Designing a minibinder for a bacterial spermine/spermidine acetyltransferase

The target is a bacterial spermine/spermidine acetyltransferase, an enzyme that acetylates polyamines.

Target sequence: MAIVREATKDDVKTCAKIEKQSSTESIEIIEDEIEKQIGDEDHFIYVAEEDGKVIGFISAEWQRWNNSVFIDSLYIDEGYRRKGYGSLLLKQMIQKSREIRAKKVFIDVEAGNKNAIILYLRHGFEINGYVQDFYRSKKEGNAVFLVLYNKYPR

Starting binder, 79 residues: SLFEDDDDYEEDLATFDIGGFRIYALYRILPDEDRIVVFKFGTNPDRLEDSPPTRLDVTDGSEAEVVAKLEAFLREILE

Structure prediction before any mutation:
Amino acid sequence: MAIVREATKDDVKTCAKIEKQSSTESIEIIEDEIEKQIGDEDHFIYVAEEDGKVIGFISAEWQRWNNSVFIDSLYIDEGYRRKGYGSLLLKQMIQKSREIRAKKVFIDVEAGNKNAIILYLRHGFEINGYVQDFYRSKKEGNAVFLVLYNKYPR
Amino acid sequence: SLFEDDDDYEEDLATFDIGGFRIYALYRILPDEDRIVVFKFGTNPDRLEDSPPTRLDVTDGSEAEVVAKLEAFLREILE
């Protein structure tokens, strides 16, 4: 059974290996970035565990100046994709965004990544923009921006 | 105007069903350029102004050709 919990420093190497499956960045830089985020009060990082094994993570920046949560990473181990773990992690981050009363949650997704786009749309995100050549590490690094507008009683 | 403060151009709305979702595109054809369509799109028609504009080259400035090109473009990036 899968669980979601806050990431700890013991998760850094596993999370970096998962991200490395989709990144050209060096694993040492990925590890350093994740470790800094875990220590930062303005970052939220959750991991998904299956049978004691970390199989995915989500990270987001709390942009207090914008009263928003920006999801900067959502990665699932390639052997565990399409099994609902992305939804599980995303639900946790949306819940966190509401606990801190953020107005919105937003993310940029590579154009043509239909599975990620559909995931966000199913959770109430709206497509809010398209930016060509957004990801400098790719020749055609176009991005779709998606936004979830939180609603609060009265 | 959703694109710029330019009152000389008409803006039209097209809708598409892609991936089980309704996509709205507000577009116009630039009158002084060789078949350039500028458009904004999203899943909430009330928030299209928040999107940055996208440019698309079309072969023919007819509305049918423009709408077909918009659909093909959106399917390529959303499917």
């Amino acid at each position: 059974m899968a669980i979601v919990r806050e990431a700890t420093k013991d998760d850094v190497k596993t999370c970096a290996k998962i991200e490395k499956q989709s990144s050209t960045e060096s694993i040492e830089i990925i590890e350093d970035e994740i470790e800094k985020q875990i220590g930062d009060e303005d970052h939220f990082i959750y991991v998904a565990e299956e049978d004691g094994k970390v199989i995915g993570f989500i990270s987001a920046e709390w942009q207090r100046w914008n009263n928003s949560v920006f999801i900067d990473s959502l990665y699932i181990d390639e052997g565990y994709r399409r099994k609902g773990y992305g939804s599980l992690l995303l639900k946790q981050m949306i819940q966190k965004s509401r606990e801190i009363r953020a107005k919105k949650v937003f993310i940029d997704v590579e154009a043509g990544n239909k599975n990620a786009i559909i995931l966000y749309l199913r959770h109430g995100f709206e497509i809010n923009g398209y930016v060509q050549d957004f990801y400098r590490s790719k020749k055609e690094g176009n991005a779709v921006f998606l936004v979830l507008y939180n609603k609060y009683p009265r | 105007s959703l694109f710029e403060d330019d009152d000389d151009y008409e803006e039209d709305l097209a809708t598409f069903d892609i991936g089980g979702f309704r996509i709205y595109a507000l577009y116009r054809i630039l009158p002084d350029e060789d078949r350039i369509v500028v458009f904004k799109f999203g899943t909430n028609p009330d928030r299209l102004e928040d999107s940055p504009p996208t440019r698309l080259d079309v072969t023919d400035g007819s509305e049918a050709e423009v709408v077909a090109k918009l659909e093909a473009f959106l399917r390529e990036i959303l499917e």

The site spans a target helix bearing I117 and L121 and a strand running through E126, I127 and Y130. The binder initially meets the helix with F21 and L78, and the strand with residues including F41, T43, N44 and R47. Residues numbered above 100 are the target's; the rest are the binder's.

Every structure and effect described here comes from computation, not measurement. Each trial mutates the parent, the best design so far.

1. Is predicted binding impaired by G42Q and L78E? Result: Yes, impaired. Binder G42 only grazes target I127, while L78 packs against I117 and I127; the variant has no reliable pose. Crowding at 42 or a charge against those isoleucines could be responsible. The starting design remains the parent.

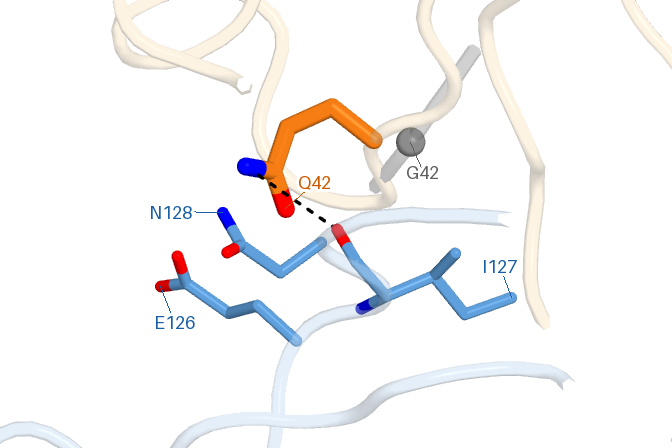
G42Q near target E126, I127 and N128, with the old side chain gray, the new one orange and target residues blue. The close-ups each come from a single predicted structure, whose polar contacts are dashed; a bond that most other predictions lack is treated as absent in the text.

2. How do F21M and L78R change binding to the target? Result: They erode predicted binding, and the parent stays. Binder F21 rests on target L121, and L78 on I117 and I127. With a flexible methionine and a charged arginine facing this nonpolar patch, the binder cannot be placed with confidence, though either mutation could be the cause.

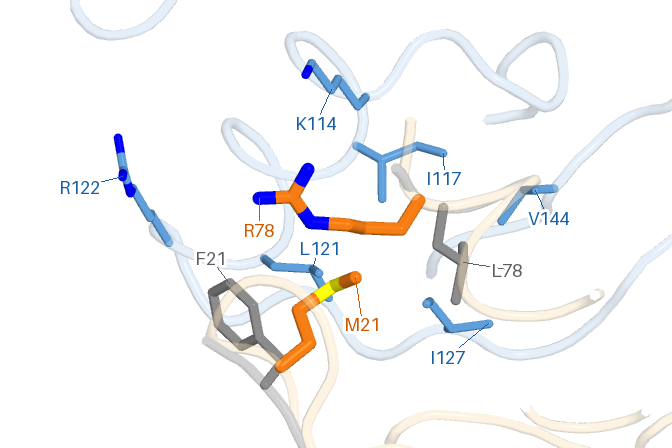
L78R and F21M, overlaid on the parent's pose, near target I117, L121 and I127.

3. Assume T54A and I77L are introduced. Is binding predicted to drop? Result: No, it is predicted to rise, and both are carried forward. Strand residue A54 keeps target Y130 and adds Q132. In the binder's second helix, L77 keeps A111 but trades Y130 and a backbone hydrogen bond with G112 for I117 and V144. Binder R55 and E76 gain backbone hydrogen bonds to Q132 and K114, while L78 leaves I117. The pair may let the binder settle more closely.

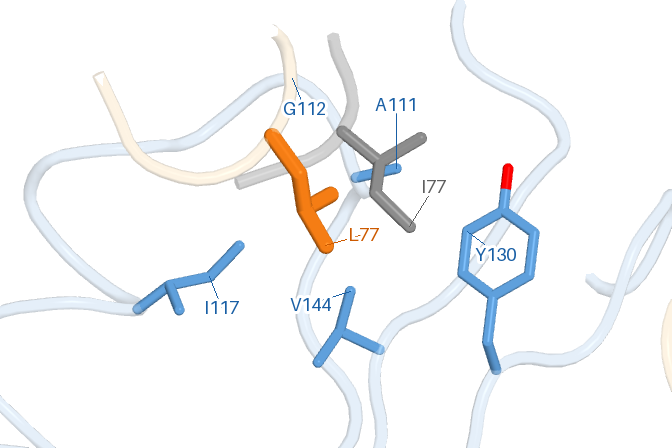
I77L among target A111, G112, I117, Y130 and V144.

4. Do S51V and L77Q impair predicted binding? Result: Yes, so neither is kept. V51, in a binder loop, packs on target N128, which serine only brushes. Q77 hydrogen-bonds with G112, Y130 and N142 but gives up I117 and V144, and binder E76 and E79 lose their bonds to K114. The new polar contacts perhaps cannot repay those losses.

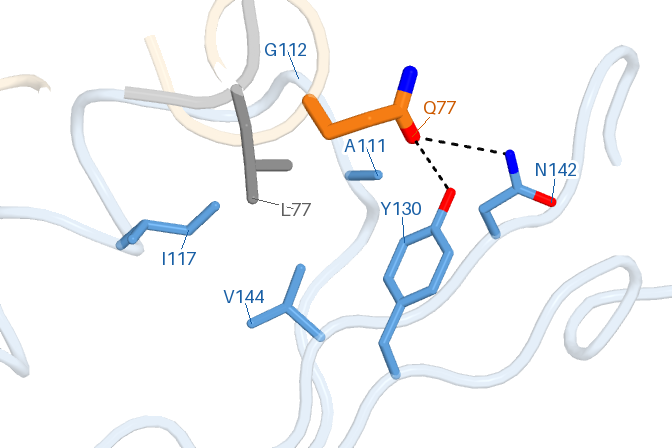
L77Q with target A111, G112, I117, Y130, N142 and V144.

5. What do F41Y and D50N do to binding? Result: They sharply erode predicted binding and are discarded. F41, on the binder's third strand, lies against target I127 and Y130, whereas D50 hardly reaches N128 and Y149. The variant finds no dependable pose. Tyrosine's hydroxyl may lack room or a partner, although D50N could also contribute.

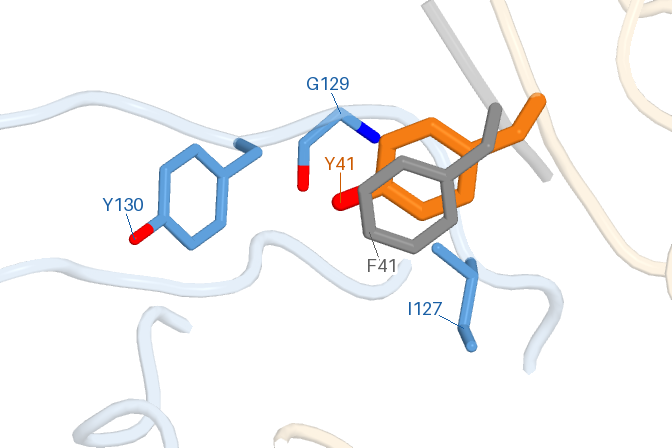
F41Y beside target I127, G129 and Y130.

6. Suppose F41L is made alone. Is binding predicted to drop? Result: No, it is predicted to rise greatly, giving a new parent. Leucine touches the same target residues, I127 and Y130. Around it, binder T43 gains a backbone-to-backbone hydrogen bond with I127, and P52 packs on G129 and V131. A smaller, still nonpolar side chain probably lets the two backbones draw together.

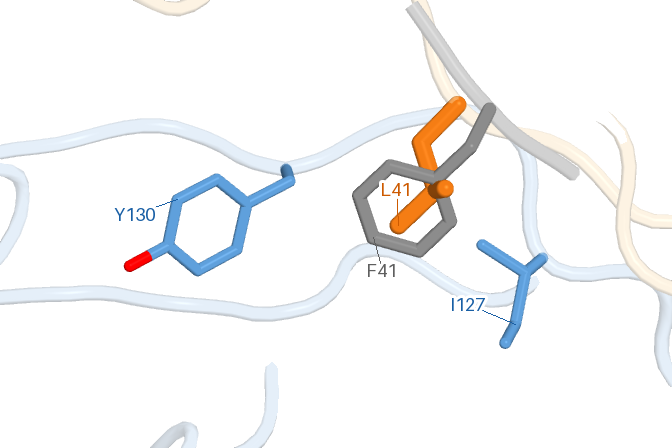
F41L against target I127 and Y130.

7. Is predicted binding impaired by T43W and E79D? Result: Yes, severely, and the parent stands. Binder T43 both packs against target I127 and hydrogen-bonds to its backbone, while E79 makes a backbone bond to K114. No trustworthy pose survives. Tryptophan is bulky and lacks threonine's hydroxyl, making it the likelier cause, but the mutations are not tested apart.

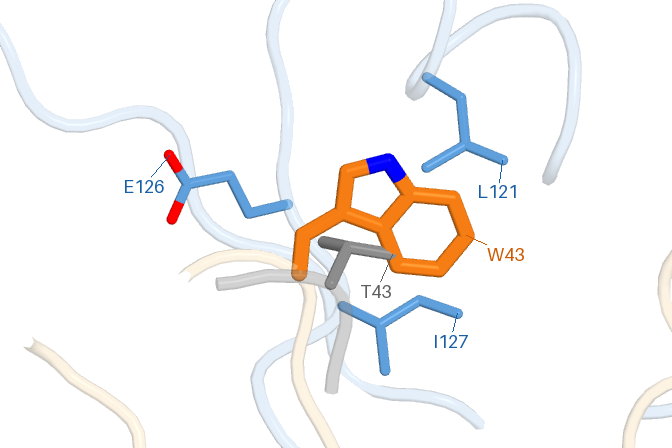
T43W near target L121, E126 and I127.

8. How is binding changed by E76R and E79R? Result: Predicted binding falls steeply, so both are dropped. In the parent, both glutamates make backbone hydrogen bonds to target K114. R79 keeps its bond, but R76 has no lasting contact. Reversing two negative charges beside a lysine plausibly turns attraction into repulsion.

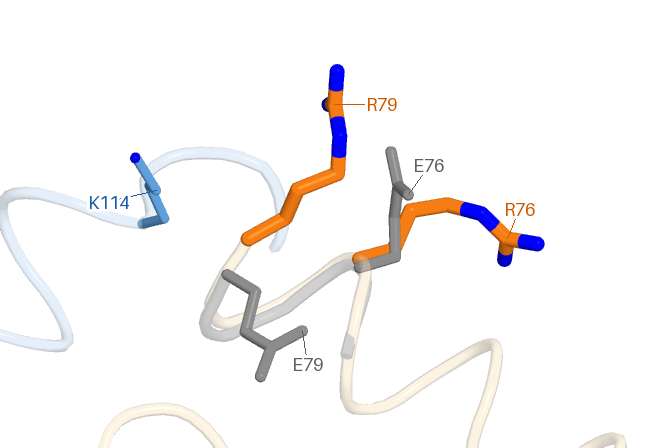
E79R and E76R with target K114.

9. If L78V and E79Q are introduced, is binding predicted to drop? Result: Yes, by a wide margin, leaving the parent in place. L78 packs on target I117 in this parent, but the shorter valine merely skims K114. Q79 loses the bond to K114 and only brushes G112. Less reach and less negative charge may together loosen the binder's tail.

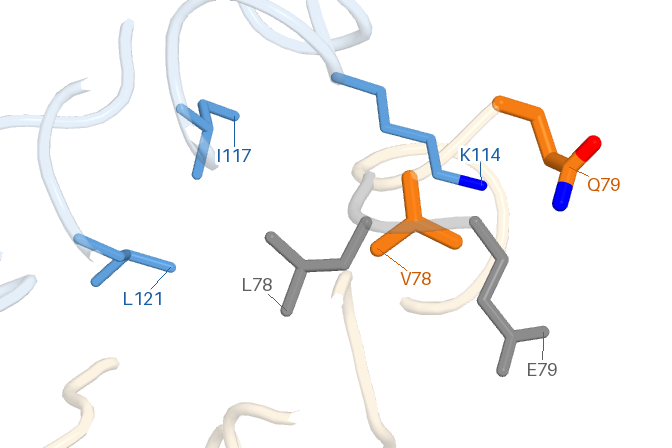
L78V and E79Q near target K114, I117 and L121.

10. Do L41K and R47H impair predicted binding? Result: Yes, heavily, and neither is retained. Binder L41 packs on target I127 and Y130; R47, in the first helix, forms a salt bridge with E126 and leans on Y149. The variant's placement is uncertain. Lysine brings charge to a nonpolar contact, and histidine is short and mostly neutral, so either could be responsible.

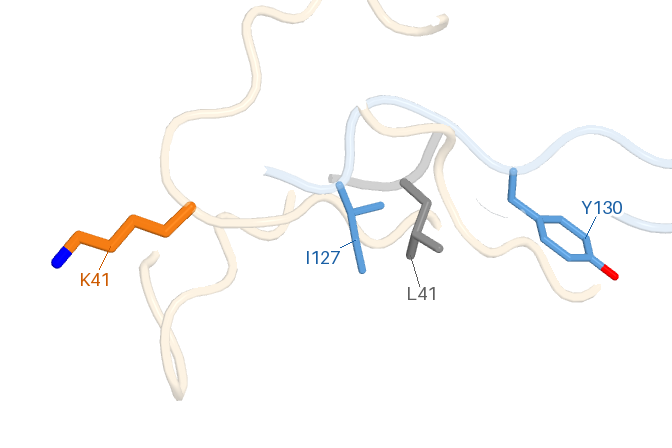
L41K, overlaid on the parent's pose, with target I127 and Y130.

11. What effect do R47K and L78Y have on binding? Result: They greatly weaken predicted binding, and the parent is unchanged. No convincing pose emerges. Lysine keeps the charge facing target E126 but lacks arginine's flat, multiply bonding tip, while tyrosine may be too large for leucine's place by I117. Their separate effects are unknown.

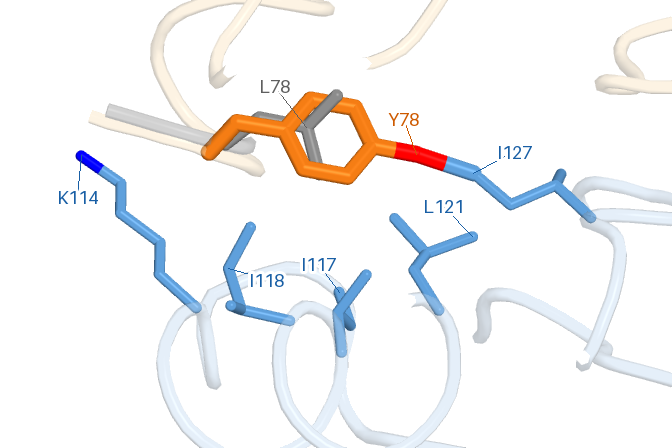
L78Y near target K114, I117, I118, L121 and I127.

12. Assume G42S is introduced. Is binding predicted to drop? Result: Yes, so glycine stays. Serine adds a hydrogen bond to the backbone of target I127, which glycine scarcely touches. Meanwhile, binder L41 loses Y130 and L78 loses I117. Even a small side chain may be awkward in this strand position.

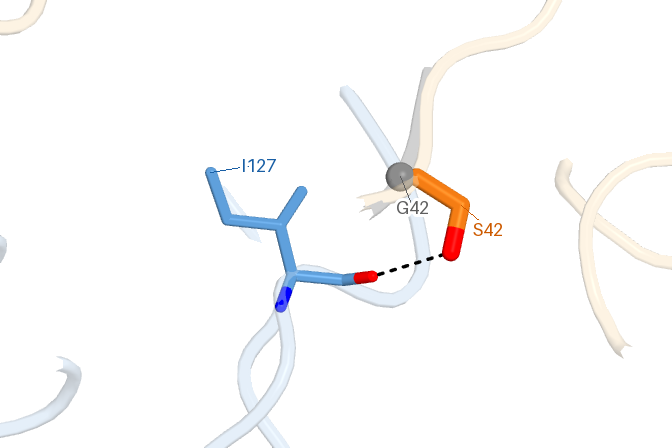
G42S beside target I127.

13. Is predicted binding impaired by S51A and V67E? Result: Not at all; it is enhanced, and both join the parent. A51 packs on target N128 in place of serine's hydrogen bond to that residue's backbone. Binder P52 gains F145, while L78 lets go of I117. Position 67, in the second helix, has no persistent target contact as either residue. Better loop packing may explain the gain, but an indirect effect of V67E is possible.

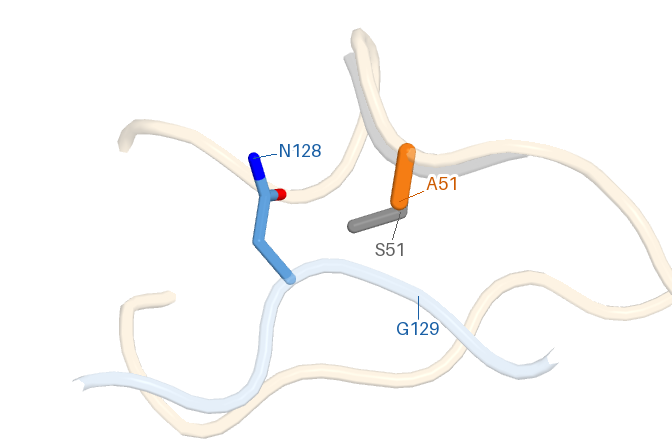
S51A next to target N128 and G129.

14. How do F73T and E76R alter binding? Result: They reduce predicted binding and are set aside. T73 still touches target Y130, as phenylalanine does, and binder L77 now reaches it too. R76 loses the bond to K114 and just grazes A111. The charge reversal is again suspect, though threonine also offers less nonpolar surface and tends to suit helices poorly.

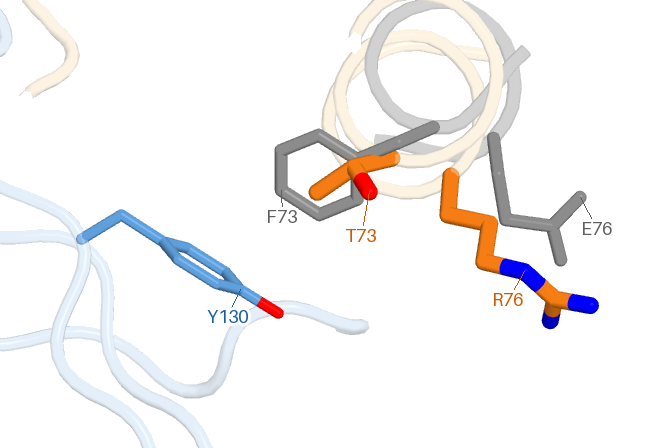
F73T and E76R with target Y130.

15. With F21W and N44H, is binding predicted to drop? Result: Yes, and the parent holds. F21, on the binder's second strand, packs on target I118 and L121; tryptophan keeps L121 but swaps I118 for R122. In the loop, H44 still touches E126 but loses asparagine's hydrogen bond. Both larger side chains may fit less precisely.

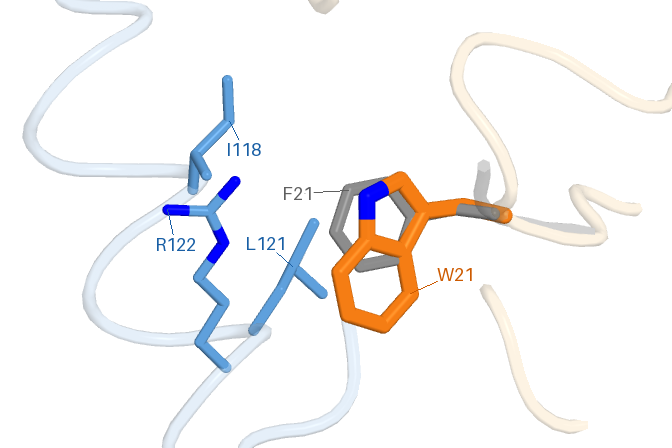
F21W against target I118, L121 and R122.

16. Does G42S impair predicted binding in the current parent? Result: Yes, and it is again left out. Serine once more bonds to the backbone of target I127, this time with no losses elsewhere, so the contacts do not explain the decline. Glycine may allow a spacing or backbone shape that serine cannot.

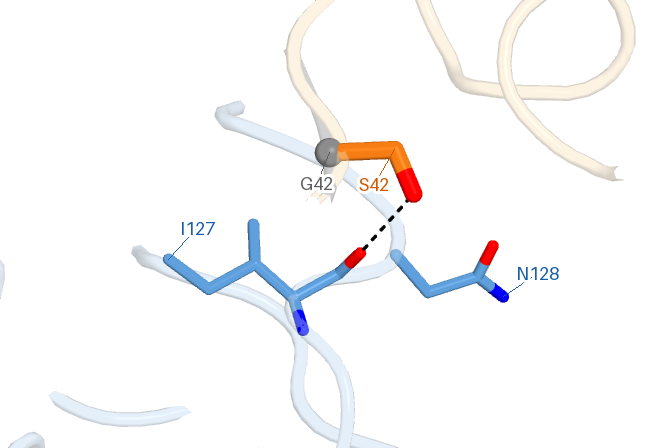
G42S near target I127 and N128.

17. How do E63D and F73L change binding? Result: They boost predicted binding, and the variant becomes the parent. L73 keeps the contact with target Y130, while position 63, in the same helix, stays out of steady contact. Binder L77 shifts from I117 to Y130, and E76 loses its bond to K114. Leucine may leave more room around Y130, although a contribution from E63D cannot be excluded.

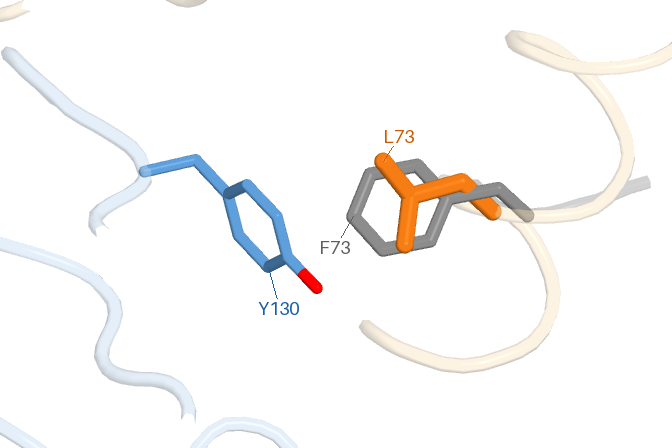
F73L against target Y130.

18. Suppose L73F and L77I are introduced. Is binding predicted to drop? Result: Yes, markedly, so both leucines stay. F73 still meets target Y130, and I77 keeps A111 and Y130 but loses V144. Binder P52 loses F145, though L41 gains I127 and L78 gains I117. Restoring both original residues suggests that leucine's shape matters at one position or both.

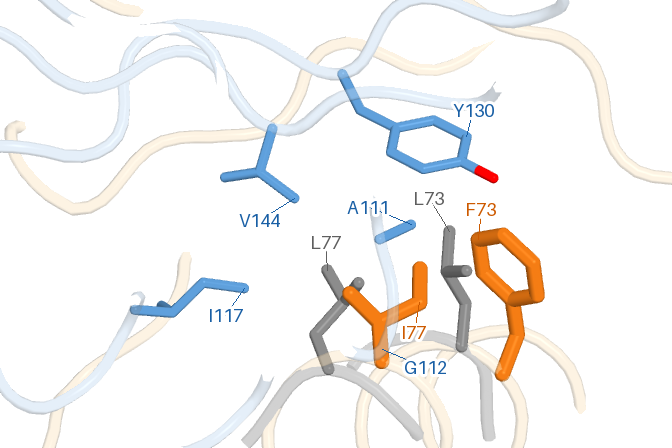
L77I and L73F among target A111, G112, I117, Y130 and V144.

The best design overall comes from trial 17 and carries F41L, S51A, T54A, E63D, V67E, F73L and I77L. It has a confidently modelled interface and is predicted to bind far better than the start.

Final sequence: SLFEDDDDYEEDLATFDIGGFRIYALYRILPDEDRIVVFKLGTNPDRLEDAPPARLDVTDGSDAEVEAKLEALLRELLE

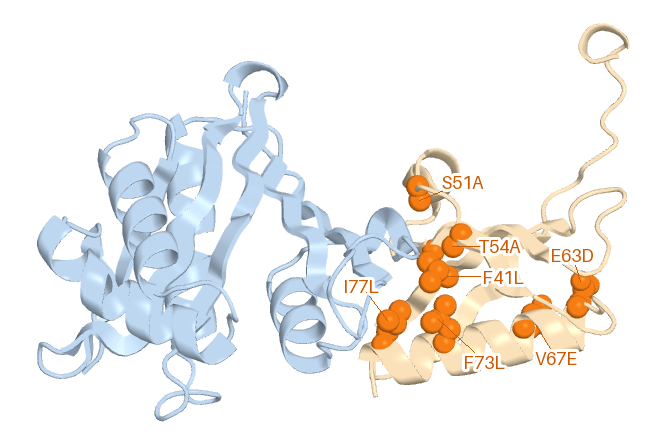
The final complex, with the target pale blue, the binder pale orange and side chains that differ from the start as orange spheres.

What does this target want? The predictions favor close backbone pairing with its strand: binder L41 bonds to G129 and T43 to I127, with glycine between them. Around target Y130 they favor modest nonpolar side chains, namely leucine at 41, 73 and 77 and alanine at 54, alongside F39. Only F41L shows its benefit in isolation. Binder A51 and P52 extend the packing over N128, G129, V131 and F145, while F21 covers I118 and L121.

At the edges, the predictions favor N44 and R47 facing target E126, backbone bonds from R55 to Q132 and E79 to K114, and glutamates at 76 and 79. They disfavor serine at 42 and, on the evidence of paired mutations, bulky rings at 43, polar or charged groups at 41 and 77, arginines near K114, and replacing R47 or L78. An extra hydrogen bond is no guarantee of better predicted binding.